# Mutations in a minibinder designed against a Sphaerobacter HPF/RaiA family protein

Target sequence: MRIHSNNPDLLTTALHATLAREAALLTHRLRGALQDPPLIDVTLTHRPDREDYTVHLLLRLEDRDLTATGEGSTPGVAIRDAFDALADAITPCIVARRRPAHVSTAESRS

Starting binder sequence: SNIVTLPLPLPYYEDGKPVITYFQFTVPEEEREKLREEFEEFPERALEKKLDFDEFLEAFDEFIEKLEQ

The target was an HPF/RaiA family ribosome-associated protein from Sphaerobacter, possibly one domain of it, and the binder was a 69-residue minibinder. All structures and binding effects described here were computed rather than measured, and they may be mistaken.

The site comprised the target's N-terminal strand, M1 to I3, and a helical face running from T13 to H28. This face was rich in alanine, whose small side chain leaves room for a partner to approach closely. In the starting model, binder Q24 and T26 in the second strand formed backbone hydrogen bonds with target M1, while binder F25 lay against target M1, I3 and A20. The binder's first helix contributed L35 and F39, and its second helix lined the helical face with F53, L57, F60, D61, I64 and L67. Mutations below always refer to the binder. Each candidate was compared with the working design, the best sequence up to that point.

## 1. Y22->H, F39->H and F53->S

Together these mutations were predicted to destabilize the complex severely, and the starting sequence remained the working design. Binder Y22, in the second strand, had only grazed target P37, but F39 had covered target H16, A17 and A20, and F53 had rested against target A24, L25 and H28. The candidate could not be placed reliably on the target, so its contacts were unknown. Exchanging two interface phenylalanines for polar residues plausibly removed much hydrophobic burial, although no single mutation could be blamed.

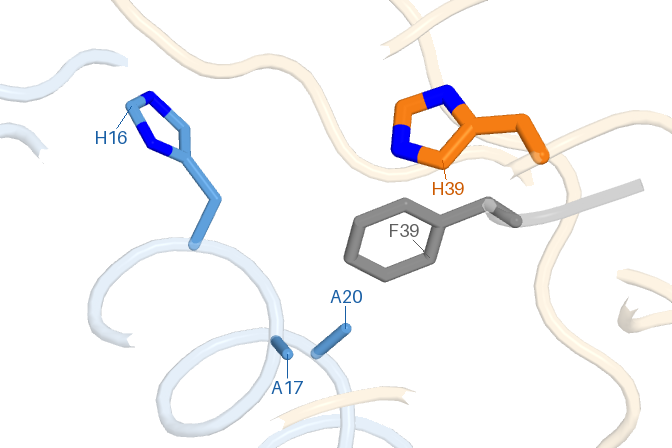
Binder F39->H beside target H16, A17 and A20, with the candidate laid onto the earlier pose, the old side chain in gray, the new one in orange and target residues in blue. Throughout, dashed lines are the polar contacts of just the one model drawn; a bond that most other predictions lack is treated as absent in the text.

## 2. F53->Y

This single mutation came out far behind in the prediction and was discarded. Binder F53 had met target A24, L25 and H28, whereas the tyrosine version had no dependable binding pose. Tyrosine differs only by a hydroxyl group, which lengthens the side chain and needs a hydrogen-bond partner when buried. The result suggested that this end of the helical face offered either too little room or no such partner.

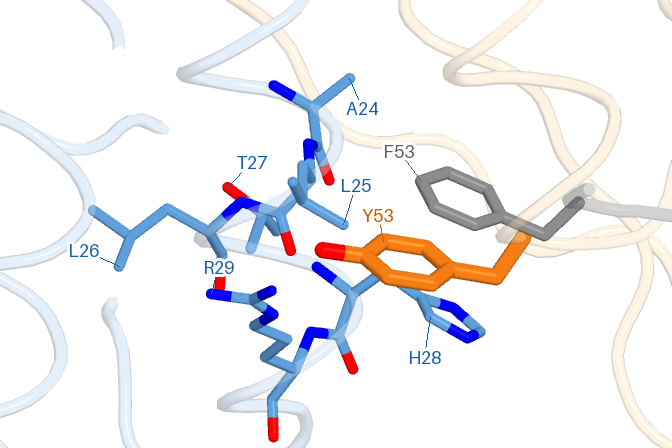
Binder F53->Y laid onto the earlier pose, near target A24, L25 and H28.

## 3. F23->L, I64->L and L67->V

The modelled interface deteriorated sharply with this set, which was not kept. Binder F23, in the second strand, had touched target A23. In the second helix, binder I64 had contacted target A17 and R21, and L67 had contacted target T13 and A14. All the replacements were hydrophobic, yet the binder's placement became uncertain. Side-chain shape may therefore have mattered as well as hydrophobicity, and valine is also less suited to a helix than leucine, but the individual effects were not resolved.

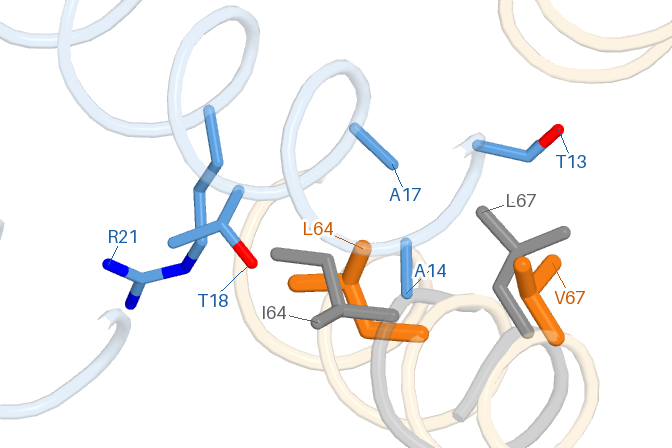
Binder I64->L and L67->V with target T13, A14, A17, T18 and R21.

## 4. T5->D

The prediction was essentially unchanged by this mutation, and the working design stayed the same. Position 5 lay in the binder's first strand, where neither threonine nor aspartate made a persistent contact with the target. The added negative charge was presumably too remote from the interface to matter.

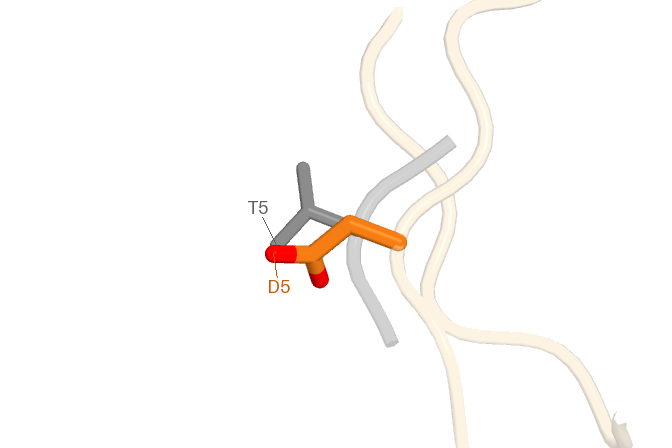
Binder T5->D, with no target residue close enough to be drawn.

## 5. L10->Y, V19->I and Y22->Q

This candidate fell far behind in the prediction and was dropped. Binder L10, in the first strand, had lain against target A20, while V19 had no regular target contact and Y22 only brushed target P37. No trustworthy pose emerged for the candidate. A larger, partly polar tyrosine might have crowded the region around target A20, though the two second-strand mutations could also have disturbed the binder's own sheet.

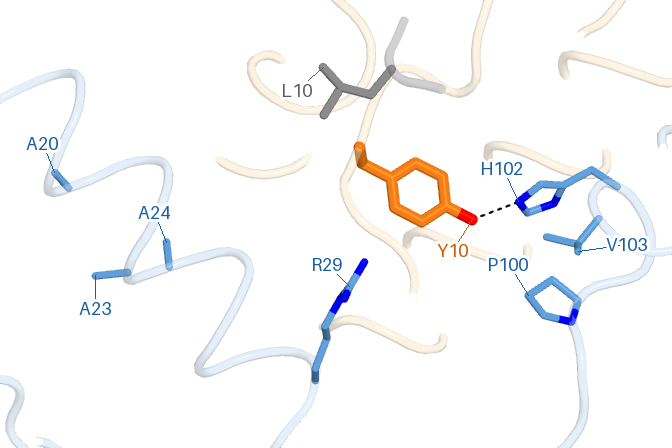
Binder L10->Y with nearby target residues including A20, A23 and A24.

## 6. E14->G, E38->D and F60->M

The modelled interface neither improved nor deteriorated appreciably, so these mutations were not adopted. Binder M60 retained the contacts of F60 with target A20 and R21 and also reached target A17. Binder G14 came marginally into contact with target R31, D38 grazed target T13 as E38 had, and Y13 gained a hydrogen bond with target H28 involving the backbone. A long, flexible hydrophobic side chain appeared able to stand in for the ring at position 60, at least in this combination.

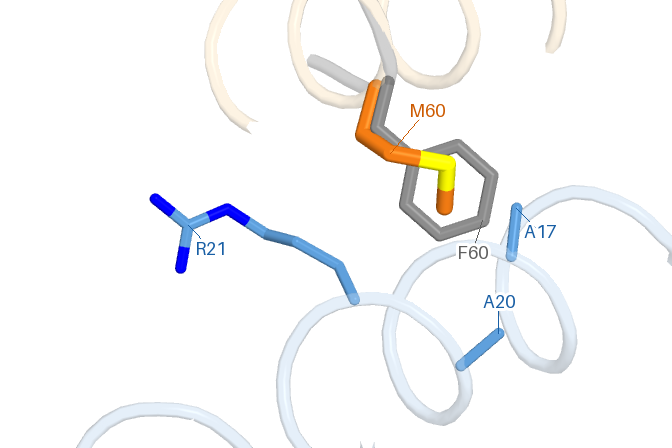
Binder F60->M with target A17, A20 and R21.

## 7. Q24->D, F53->V and F60->L

These mutations were predicted to destabilize the complex and were rejected. Binder Q24 had paired through its backbone with target M1, while F53 and F60 had together covered target A20, R21, A24, L25 and H28. The candidate's pose was too uncertain to assign new contacts. Aspartate generally favors strands poorly, and both phenylalanines were replaced by smaller side chains, so weaker strand pairing and poorer coverage of the helix were both possible causes.

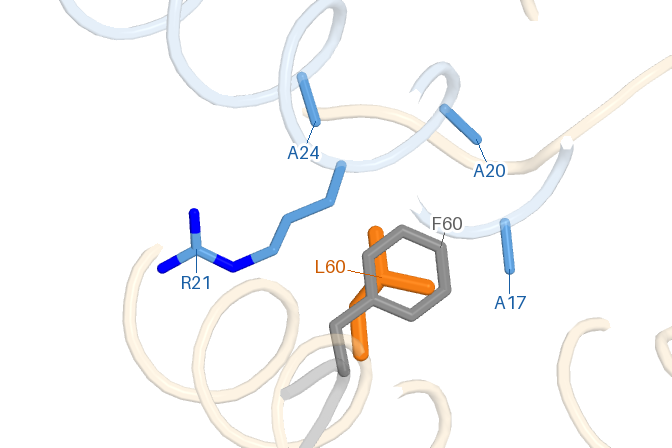
Binder F60->L with target A17, A20, R21 and A24.

## 8. T26->E, E31->L and K34->E

The modelled interface improved greatly, and this candidate became the working design. Binder E26 kept the backbone pairing with target M1 and the contact with target R2, but lost the hydrogen bond that T26 had made to the backbone of target I3. In the first helix, E31 and K34 had both merely skimmed target T13. Now L31 rested against target T12, and E34 lay against target T13 and hydrogen-bonded to it.

Elsewhere, binder F23 reached target T27 and F25 reached target L19. Binder F39 lost its contact with target H16, and D61 no longer packed against target R21. Closer engagement of the start of the target helix was a plausible source of the gain, as was an acidic residue near target R2, but the mutations were not tested separately.

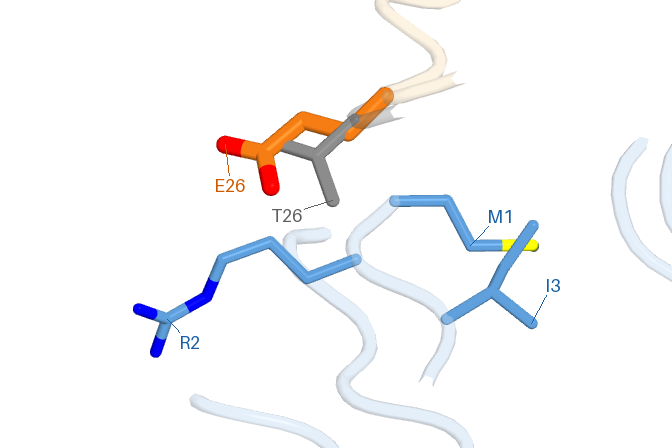
Binder T26->E with target M1, R2 and I3.

## 9. F23->V

This mutation was predicted to stabilize the complex and was carried forward. Binder F23 had by now spanned target A23, T27 and P37, of which valine retained only A23. Meanwhile binder T21 gained contact with target T27, F25 with target H16 and E38 with target T13, while L31 and E34 lost their packing against target T12 and T13, respectively. The smaller side chain may have let its neighbors settle closer to the helix, and valine's branched shape suits a strand. Broader contact by one residue had not meant a better predicted complex.

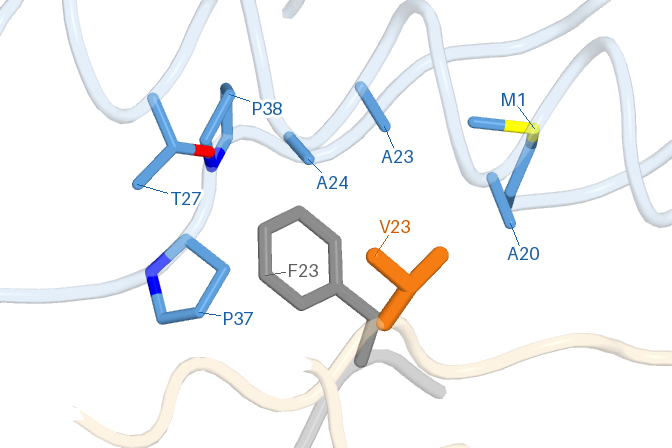
Binder F23->V with nearby target residues including A20, A23, T27 and P37.

## 10. T21->I, P43->N and E44->K

This candidate came out ahead in the prediction and replaced the working design. Binder T21 had touched only target T27, whereas I21 extended across target A24, T27 and H28. Positions 43 and 44, in the first helix, had no lasting target contact before or after. The contacts of binder L10 with target A20 and E38 with target T13 disappeared. Isoleucine offers more nonpolar surface than threonine with the same strand-favoring branching, which made it the likeliest contributor, although an effect of the other mutations on the binder's fold was not excluded.

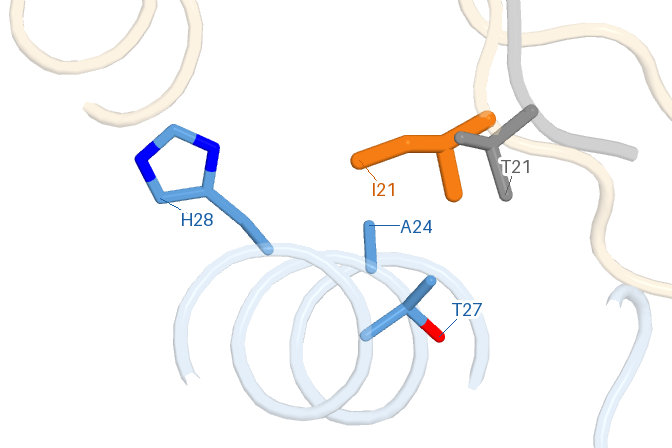
Binder T21->I with target A24, T27 and H28.

## 11. L35->F, F53->S and L67->F

A large destabilization of the complex was predicted for this set, and it was not retained. Binder S53 lost the contacts that F53 had made with target L25 and H28. Binder F35 kept target T13 but exchanged H16 for A17, and F67 kept target T13 and A14 while adding a backbone hydrogen bond with A14.

The whole binder shifted. Its Y12 moved from target H28 to L25, and I21 left target T27, while L10 reached target R21 and E14 hydrogen-bonded to target H28. Removing a ring at one end of the helical face and adding bulk at the other may have unseated the binder.

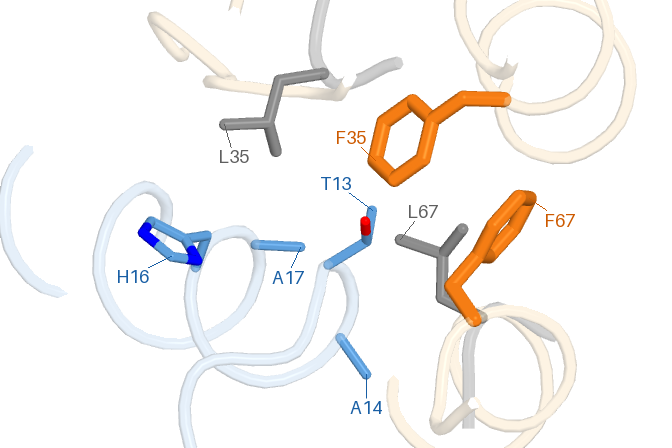
Binder L67->F and L35->F with target T13, A14, H16 and A17.

## 12. F25->L

This candidate came out about level with the working design, which kept its phenylalanine. Binder F25 had bridged the target's strand and helix through M1, I3, H16, L19 and A20, while leucine reached only M1 and H16. Binder E26 gained contact with target M1 and E68 with target A14. At target T13, binder E34 traded its hydrogen bond for packing, and L67 lost contact. The position seemed to tolerate a smaller hydrophobic residue, perhaps because adjustments elsewhere compensated.

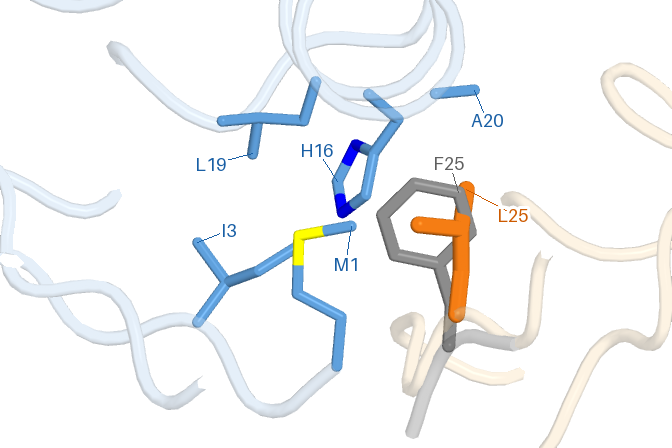
Binder F25->L with target M1, I3, H16, L19 and A20.

## 13. I21->L, L31->R and E34->Q

The modelled interface deteriorated, and the working design was left unchanged. Binder L21 contacted target A24, T27 and H28 as isoleucine had, Q34 preserved the hydrogen bond to target T13, and R31 replaced the glancing contacts of L31 with a hydrogen bond to the backbone of target L11. The losses lay elsewhere: the hydrogen bond from binder Y12 to target H28, and the salt bridges from binder E14 to target R31 and from binder D61 to target R80. The local contacts did not explain the outcome, though a more positive binder might have suited this arginine-rich target less well.

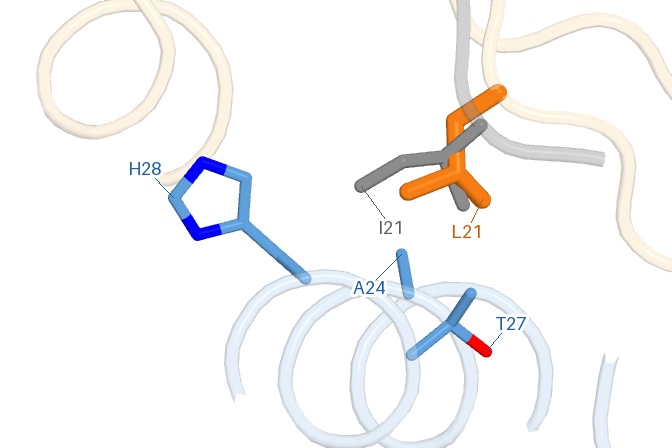
Binder I21->L with target A24, T27 and H28.

## 14. L67->F

On its own, this mutation was predicted to destabilize the complex, so leucine was kept. Both side chains lay against target T13 and A14, and the only other difference was a new contact between binder L31 and target H16. The contacts gave no clear reason for the decline. A rigid ring may simply have fitted this shallow surface less well than leucine.

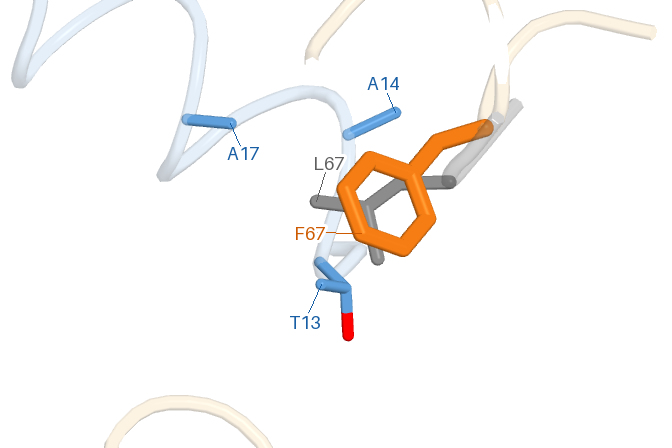
Binder L67->F with target T13, A14 and A17.

## 15. F25->H, L31->Y and F60->L

This combination came out far behind in the prediction and was set aside. Binder H25 touched target I3 and H16 and hydrogen-bonded to the latter, but gave up target M1, L19 and A20. Binder L60 kept target R21 while losing A17 and A20, and Y31 only grazed target L11.

The pose moved, separating binder Y12 from target H28 and breaking the salt bridge between binder E14 and target R31. Binder I21, P28 and E38 gained contacts with target P37, L11 and T13, respectively. The new interactions apparently could not make up for the lost hydrophobic coverage around target A20.

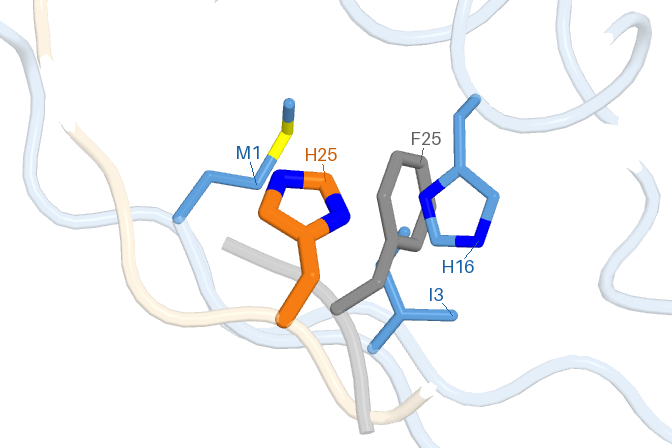
Binder F25->H with target M1, I3 and H16, with the old binder laid onto the new pose.

## 16. I21->T, F25->Y and F60->L

The modelled interface deteriorated markedly, and these mutations were not kept. Binder T21 lost the contacts of I21 with target A24, T27 and H28, Y25 retained only target M1 and I3, and L60 again reached only target R21. Binder V23 moved from target A20 to M1, and Y12 from target H28 to T27, while E26 gained a salt bridge with target R2. All three mutated positions thus withdrew from the helical face, which probably accounted for the decline, though their shares could not be separated.

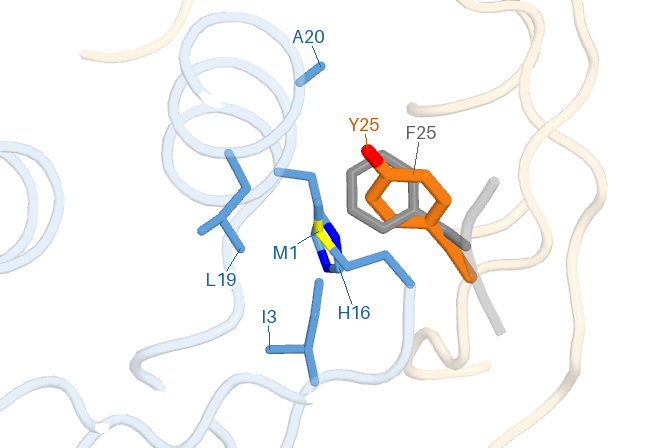
Binder F25->Y with target M1, I3, H16, L19 and A20.

## The best design and what the target favors

Candidate 10 was the best design overall. It carried T21->I, F23->V, T26->E, E31->L, K34->E, P43->N and E44->K, had a confidently modelled interface, and came out far ahead of the starting sequence in the prediction.

Final binder sequence: SNIVTLPLPLPYYEDGKPVIIYVQFEVPEELREELREEFEEFNKRALEKKLDFDEFLEAFDEFIEKLEQ

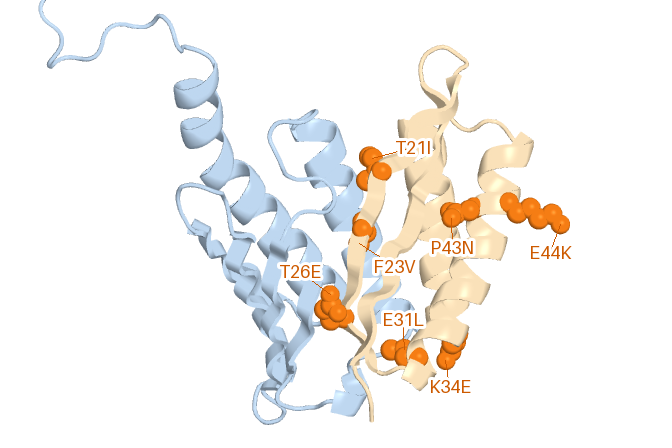
The final complex, with the target in pale blue, the binder in pale orange and side chains that differ from the start as orange spheres.

The predictions favored a binder that paired its backbone with target M1 through positions 24 and 26 and covered the alanine-rich helix with well-fitted hydrophobic side chains. On the binder's strand, this meant isoleucine at 21, valine rather than phenylalanine at 23, and phenylalanine or leucine at 25. In its helices, the best design retained L35, F39, F53, L57, F60, F63, I64 and L67, with methionine a possible alternative at 60. Around this core, binder Y12 and E34 hydrogen-bonded to target H28 and T13, while binder E14 formed a salt bridge with target R31, and binder D61 with target R21 and R80.

The clearest mutations to avoid were F53->Y and L67->F, each unfavorable in the prediction on its own. Smaller residues at 53, leucine at 60, and histidine or tyrosine at 25 appeared only in combinations that fell behind, so the evidence against them was less direct. Overall, the predictions favored close nonpolar contact from target A17 to H28, and added hydrogen bonds or salt bridges did not rescue candidates that gave it up.